A Minibinder at the Sheet Edge of a Bacterial Nitroreductase

The target, a nitroreductase from Dialister micraerophilus: MEFEKVLENRKTVREYTNEKIPSSMVDELLNAAIRVPVGMHNDEGYAIVSISDEKILKSITEESIKSGAKKDPLYGVPLVIIACKTEKAIENLVDFDCGIIVENIHLKATELGLSSVILRGFVGHLGEKAQYLKLFGLGNDIKPVIAIGIGYAKKSDSVKPSKRNFKIIRVEG

The starting binder, a miniprotein of 78 residues: NDEKETIKKPFIDARGDLSDVTAEVEEIGDNLYRLTIKTPDGSEIEIILFGSAETVLRIARSITENIKKALKAEAKAR

Predicted structure:
């Protein structure tokens, strides 16, 4: 798929089939995640966590609902990728760099014919007391920042194109 | 570099049996590692990170210890 088509086709999807993503496509998504510009070339400031294990994904959903979520925060995706910071992160760069990471994954997913949704609410449920965070061991060395859920969109998902109201100001001489 | 290191840490569950939490560490590029963490119930997560071998192995050991602590705490709550 040409890059212009990726930009045209990308959208947020919140309804997914149960179809699993082939491991070769997961590898392509992870490769895209590490091919991003990060501030100060600080690659060691980040870790990428990939979760396709159905038991773990169910545990995240159950713990999130137990903690007050009204719906499955993962939208039934078969794959979650989490951009995380390490102790070597430069704090004021983290949100920018992790945003770049998940957007690159989002665009790569579109190229592969997959759909995705950037997940911030679920990361909020990963708070210090979340049981599944302790089961993953992530809390001290690797801290979640933002995640992305990835899968095959249901045909009934009717996400309408959003109207763009960005202001563009050109400073020309 | 195609060396893998398995870190197995014993833990005691509610039944008193020892169980393994393992971290497999694979170098997949210059200072780039894949960690595969397996819990006793067969669950698995994958982590990609940059770092020295020493730092990555320390993180792998820390993750397995955190998982063991969480499993032990869960067993006591039953």
């Amino acid at each position: 798929m040409e890059f212009e088509k990726v930009l045209e086709n990308r959208k947020t999807v919140r309804e997914y089939t149960n179809e699993k993503i082939p491991s070769s496509m997961v590898d392509e998504l992870l490769n895209a995640a590490i091919r991003v510009p990060v501030g100060m070339h600080n690659d060691e400031g980040y870790a990428i966590v990939s979760i396709s294990d159905e038991k773990i994904l169910k545990s995240i959903t159950e713990e999130s609902i137990k903690s007050g979520a009204k719906k499955d925060p993962l939208y039934g995706v078969p794959l979650v990728i989490i951009a995380c910071k390490t102790e070597k992160a430069i704090e004021n760069l983290v949100d920018f760099d992790c945003g770049i990471i998940v957007e690159n994954i989002h665009l790569k997913a579109t190229e592969l014919g997959l759909s995705s949704v950037i997940l911030r609410g679920f990361v909020g449920h990963l708070g210090e007391k979340a049981q599944y965070l302790k089961l993953f061991g992530l809390g001290n060395d690797i801290k979640p920042v933002i995640a992305i859920g990835i899968g095959y969109a249901k045909k009934s998902d009717s996400v309408k194109p959003s109207k763009r109201n960005f202001k563009i100001i050109r400073v020309e001489g | 570099n195609d060396e893998k290191e398995t870190i197995k840490k014993p833990f005691i569950d509610a039944r008193g049996d020892l169980s393994d939490v393992t971290a497999e560490v694979e170098e997949i590029g210059d200072n780039l590692y894949r960690l595969t963490i397996k819990t006793p119930d067969g669950s698995e997560i994958e982590i990609i990170l940059f770092g020295s071998a020493e730092t990555v192995l320390r993180i792998a050991r820390s993750i397995t210890e955190n998982i063991k602590k969480a499993l032990k705490a869960e067993a006591k709550a039953r």

The site centered on the target's strand from Tyr46 to Ile51, which paired with the binder's third strand through backbone hydrogen bonds. The binder's helix lay along target residues Lys134 to Ile142, the end of a helix and the following loop. Nearby were the target's polar Asp43, Glu44, Glu87 and Lys88.

Nothing was measured experimentally; all structures and binding effects were computational predictions. Each variant was made from, and compared with, the best design so far, called the template. Swaps always name binder residues.

The first variant was Ile63His, at a helix position that packed on the target's Gly137. It was predicted to bind far less tightly. Histidine hydrogen-bonded to the Gly137 backbone and also reached Leu138 and Ile142, but a rigid, polar ring may have been hard to accommodate so close to the target's main chain.

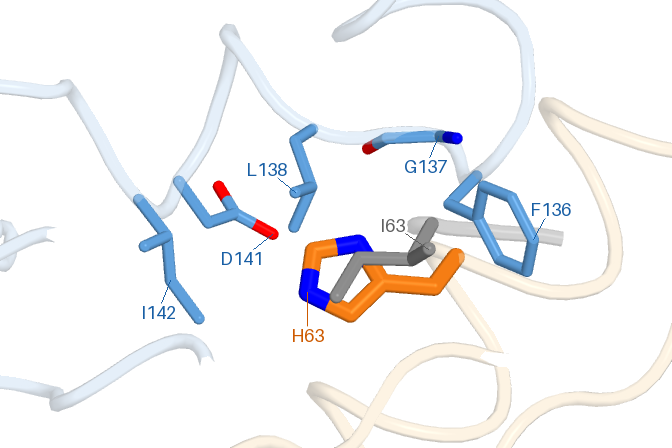
Ile63His near target Gly137, Leu138 and Ile142, with the old side chain gray, the new one orange and target residues blue, as in all close-ups. Only one of the repeated predictions is pictured each time, with dashes for its possible hydrogen bonds; a bond that most other predictions lack is treated as absent in the text.

Leu49Met changed a third-strand residue that rested on the target's Ala47. In silico, it raised affinity, and the variant became the template. Methionine kept the same partner, while the binder's Ser43 gained a hydrogen bond to target Asp53. The flexible, unbranched chain perhaps fitted better, though the contacts did not settle the reason.

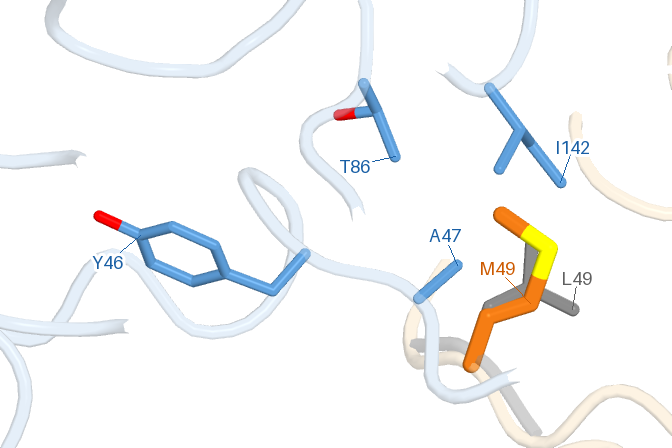
Leu49Met beside target Tyr46, Ala47 and Ile142.

Ile63Gln/Ile67Leu replaced helix residues that packed on target Gly137 and, for Ile67, on Phe136 too. The pair probably left the binder binding less tightly. Gln63 hydrogen-bonded to the Gly137 backbone, but the binder's Asn66 lost its own bond there, and Leu67 shifted to target Leu135. Either swap could have unsettled the helix against the loop.

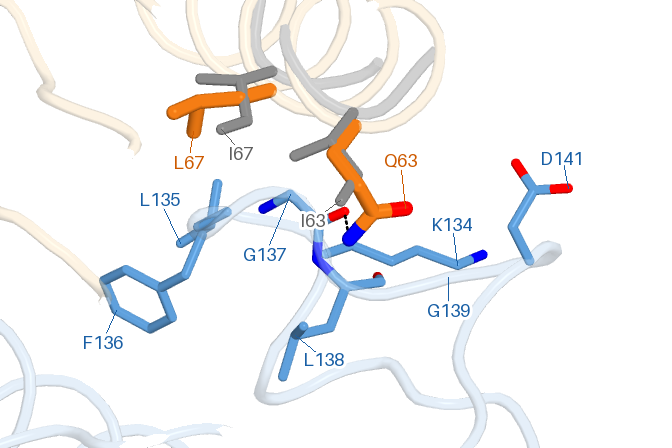
Ile63Gln/Ile67Leu along target Leu135, Phe136 and Gly137.

Ile47Thr/Ile67Lys altered the same helix position 67 and a strand residue that packed on target Val49 and Ile142. In the model, this binder held the target less firmly. Thr47 touched only Val49, Lys67 hydrogen-bonded to the target's Leu135 backbone, and several polar contacts elsewhere disappeared. Shortening a hydrophobic anchor was a plausible cause, although the swaps were not separated.

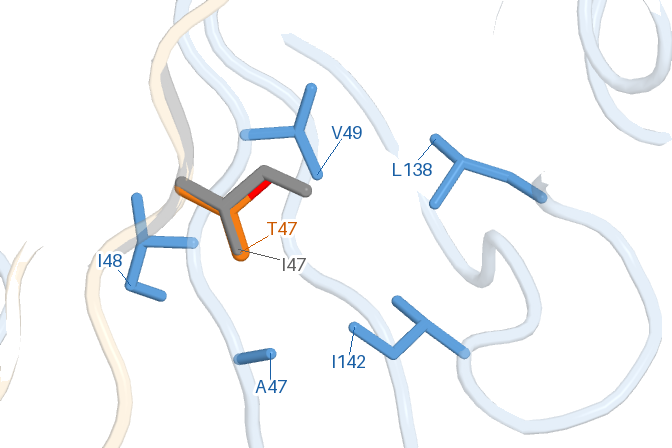
Ile47Thr facing target Val49 and Ile142.

Glu46Asp shortened a strand residue that shared backbone hydrogen bonding with target Ser50 and lay near the like charge of Asp27. Predicted binding was about equal to the template's, which was kept. Aspartate preserved the pairing and drew back from Asp27, suggesting that the repulsion had cost little.

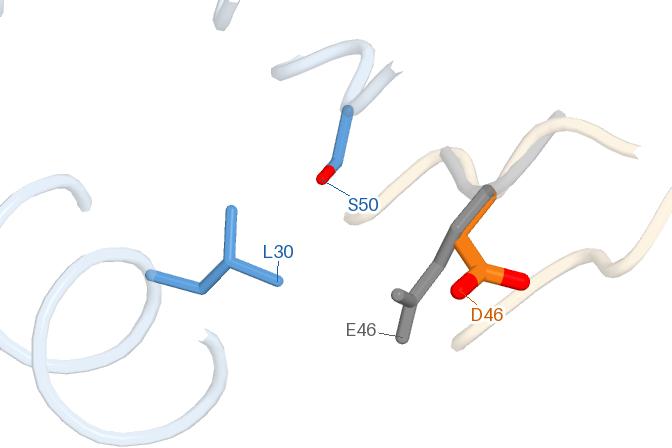
Glu46Asp near target Leu30 and Ser50.

Asp41Tyr/Gly51His changed loop residues at either end of the third strand. Asp41 had a backbone hydrogen bond with target Lys55, and Gly51 grazed target Glu44. The computed effect was to reduce binding. Tyr41 lost the hydrogen bond, while His51 packed on the target's Glu44 and Lys88 and the binder's Phe50 lost touch with that glutamate. Aspartate and glycine often suit tight turns, which larger residues may have strained.

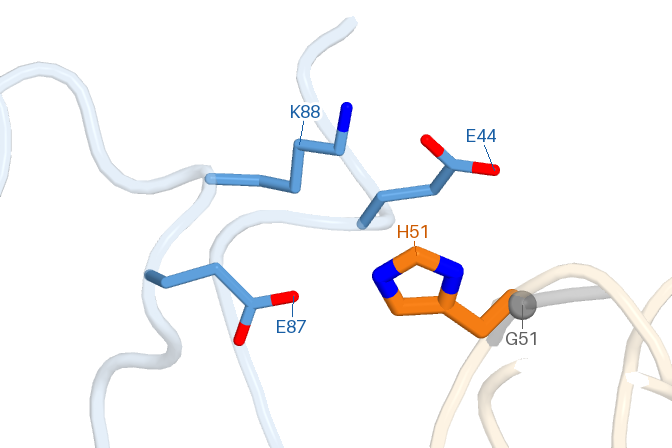
Gly51His beside target Glu44, Glu87 and Lys88.

Ile59Gln replaced a helix residue that packed on target Asp141 and Ile142. After this swap, the binder was expected to bind less tightly. Glutamine only brushed target Thr86, and both the binder's Arg58 salt bridge to Asp141 and its Asn66 bond to Gly137 were lost. The isoleucine had probably helped seat the helix on the loop.

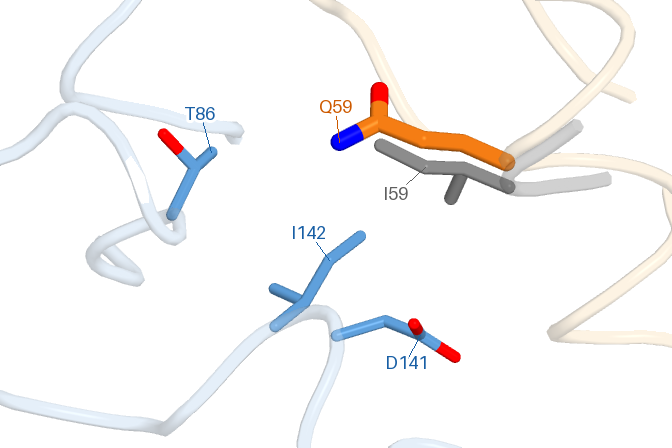
Ile59Gln near target Thr86, Asp141 and Ile142.

Ile47Lys put a charge in the strand position that touched target Val49 and Ile142. In silico, affinity fell sharply. The complex could not be modelled reliably, so no new contacts could be read. Burying a charge among hydrophobic side chains was the likely penalty.

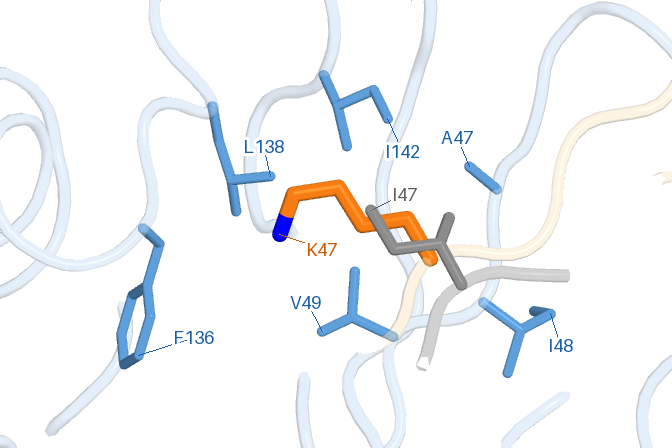
Ile47Lys, laid onto the template's pose, near target Val49, Leu138 and Ile142.

Glu46Ser/Ile47Leu changed neighboring strand residues, the first paired with target Ser50 and the second packed on Val49 and Ile142. It probably weakened binding. Ser46 kept the backbone pairing, but Leu47, like threonine before it, missed Ile142. Hydrophobicity alone seemed insufficient here, though the serine may have shared the blame.

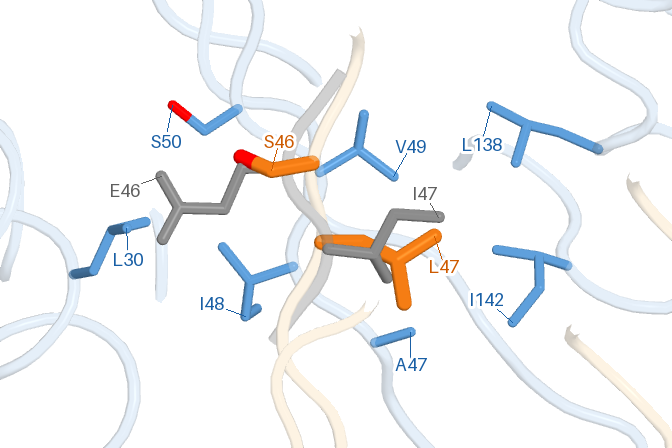
Glu46Ser/Ile47Leu against target Val49, Ser50 and Ile142.

Met49Phe enlarged the strand residue lying on target Ala47. The modelled binder held the target far less firmly. Phenylalanine touched Ile142 as well as Ala47, so lost contact was not the explanation. A space that accepted leucine and favored methionine was probably too tight for a rigid ring.

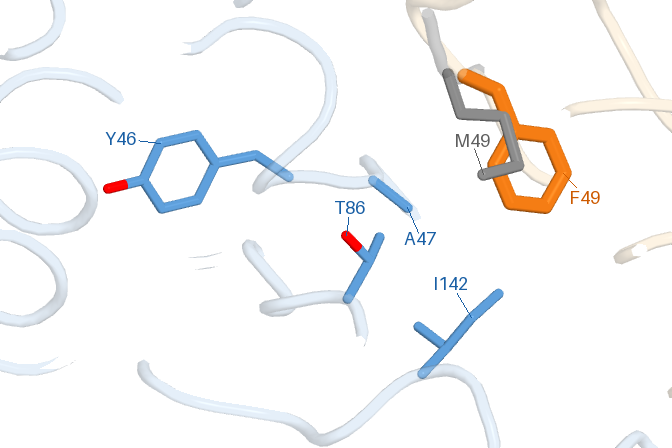
Met49Phe beside target Ala47, Thr86 and Ile142.

Ile63Ser shrank the helix residue over target Gly137. Its predicted binding roughly matched that of the template, which stayed in place. Serine hydrogen-bonded to the target's Phe136 backbone, and the binder's Ile37 and Thr39 gained packing on that residue, while contacts with Asp141 and Ile142 were lost elsewhere. Set beside histidine and glutamine, this suggested that a polar group was tolerable if small.

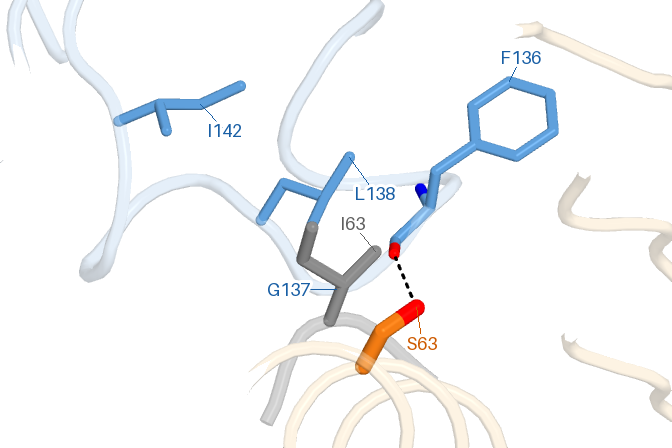
Ile63Ser near target Phe136, Gly137 and Leu138.

Leu32Val/Ser62Ala trimmed a second-strand residue that packed on target Ile34 and a helix residue that hydrogen-bonded to Asp141. The calculated result was reduced binding. Both new side chains scarcely reached their partners, and either the lost packing or the missing hydroxyl could have been responsible.

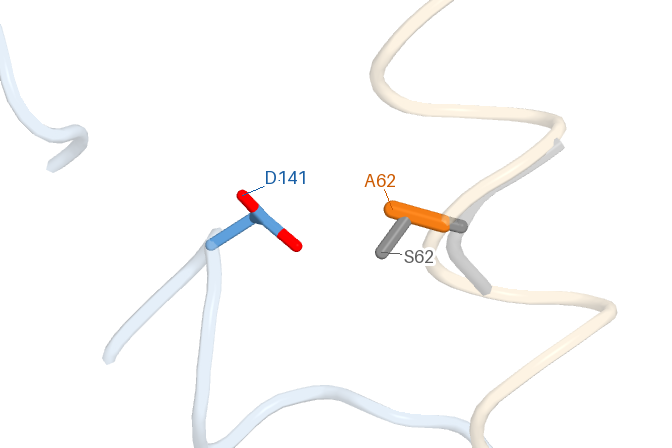
Ser62Ala opposite target Asp141.

Ser62Tyr/Ile67Leu replaced that same partner of target Asp141 along with the isoleucine on Phe136 and Gly137. This binder was predicted to bind less tightly. Tyr62 lay against Asp141 without a hydrogen bond, Leu67 packed on target Leu135 and Phe136, and the binder's Asn66 again lost its bond to Gly137. The new packing apparently did not repay these losses.

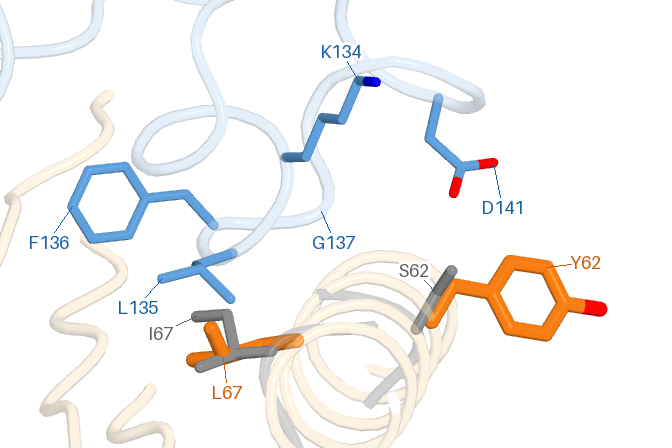
Ser62Tyr/Ile67Leu along target Leu135, Phe136 and Asp141.

Thr55Arg/Ile67Ser combined swaps at a helix position with no steady target contact and at the one resting on target Phe136 and Gly137. In silico, the pair raised affinity, and it became the template. Arg55 formed salt bridges with the target's Glu44 and Glu87 and hydrogen bonds to Thr86 and the Glu44 backbone, while packing on Lys88 despite their like charges. Ser67 hydrogen-bonded to the target's Leu135 backbone and still touched Phe136. The binder's Ile37 and Thr39 also settled on Phe136, although its Arg58 and Ile59 let go of Asp141. Arginine's reach into an acidic patch was an attractive explanation, but neither swap was tested alone.

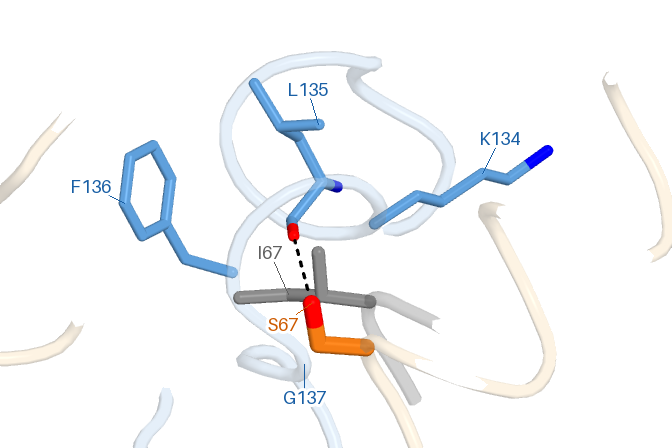
Ile67Ser beside target Leu135, Phe136 and Gly137.

Ser43Gly removed a third-strand side chain that packed on target Ile56. It probably loosened binding. Glycine made only glancing contact with the target's Asp53, Ile56 and Phe136, and a salt bridge between binder Arg34 and target Asp27 was lost. Glycine's flexibility may also have weakened the strand.

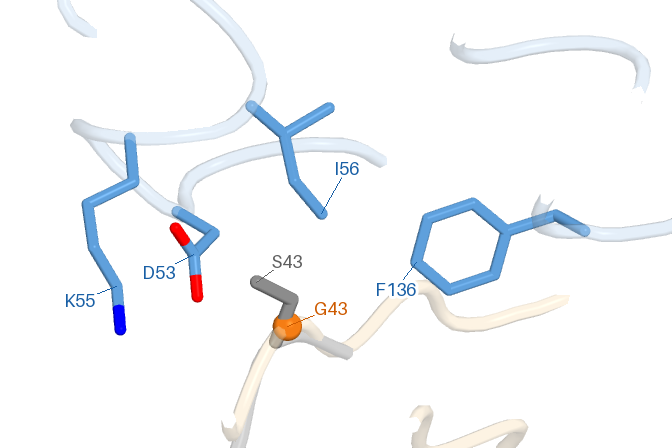
Ser43Gly near target Asp53, Ile56 and Phe136.

Phe50Met replaced a strand residue that spanned target Ile34, Asp43 and Glu44. The modelled binder held the target about as firmly, and the template was retained. Methionine touched only Asp43, so the ring's wider contacts seemed to contribute little.

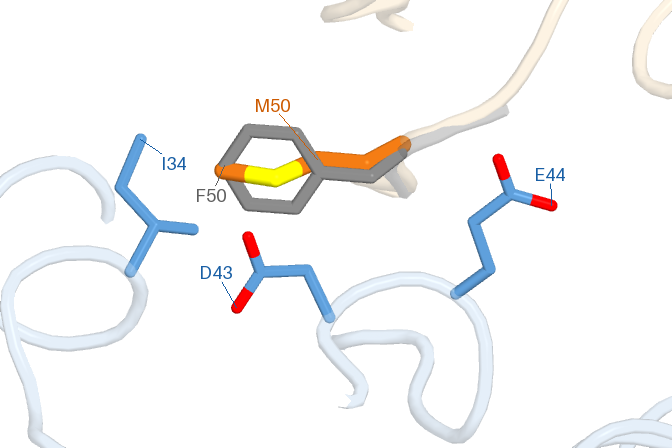
Phe50Met near target Ile34, Asp43 and Glu44.

Ser43Lys lengthened the strand residue on target Ile56. Computed binding was about the same, and the swap was not kept. Lysine packed on the target's Lys55 and Ile56. Given the glycine result, this position appeared to need a side chain but to be permissive about its length.

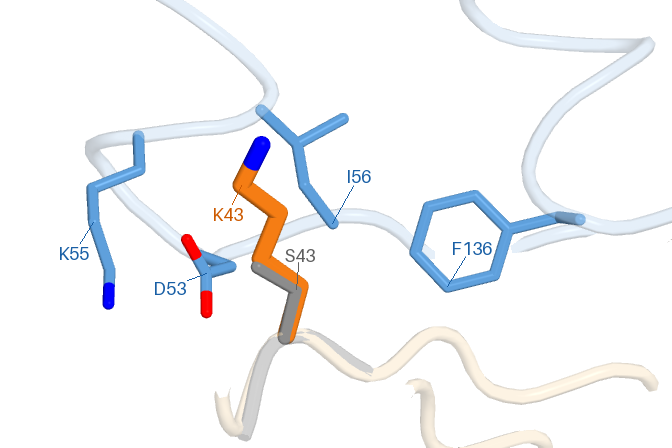
Ser43Lys beside target Lys55 and Ile56.

Asn66Ile changed a helix residue that, in this template, packed on target Gly137. It was predicted to weaken binding. Isoleucine added contact with target Asn140, and the binder's Arg58 and Ile59 regained Asp141, but its Arg34 lost Asp27 and its Ile63 lost Leu138. A branched, nonpolar group may have suited this polar stretch of loop poorly.

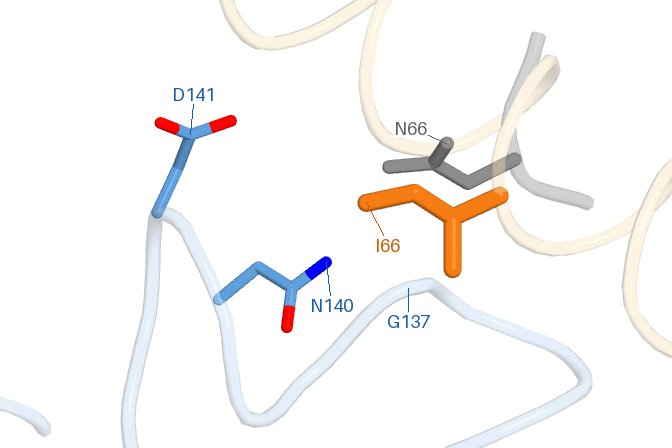
Asn66Ile near target Gly137, Asn140 and Asp141.

The best design carried Leu49Met/Thr55Arg/Ile67Ser. It was predicted to bind better than the starting binder, with a confidently modelled interface.

Its sequence: NDEKETIKKPFIDARGDLSDVTAEVEEIGDNLYRLTIKTPDGSEIEIIMFGSAERVLRIARSITENSKKALKAEAKAR

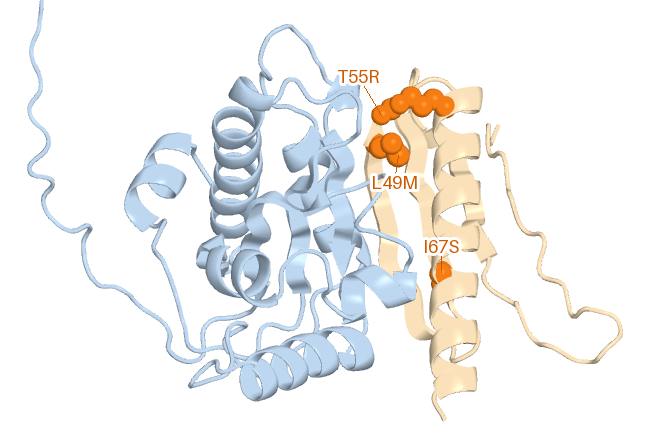
The whole final complex, with the target pale blue, the binder pale orange and the side chains that differ from the start as orange spheres.

The predictions favored a binder that paired its strand with the target's Ile48 and Ser50 and supported that pairing with closely fitted hydrophobic side chains. These were isoleucine at binder position 47 against target Val49 and Ile142, flexible methionine at 49 over Ala47, and isoleucine at 59 in the helix. Along the target's Leu135 to Asp141, they favored modest side chains: serine at 62, isoleucine or serine at 63, and asparagine at 66. Arginine at 55, facing the target's Glu44 and Glu87, was favored together with serine at 67. Positions 43, 46 and 50 allowed some variation. The predictions weighed most heavily against a charge at 47 and rings at 49 or 63, and also against glycine at 43, glutamine at 59 and isoleucine at 66. At this site, additional contacts alone were a poor guide to predicted binding.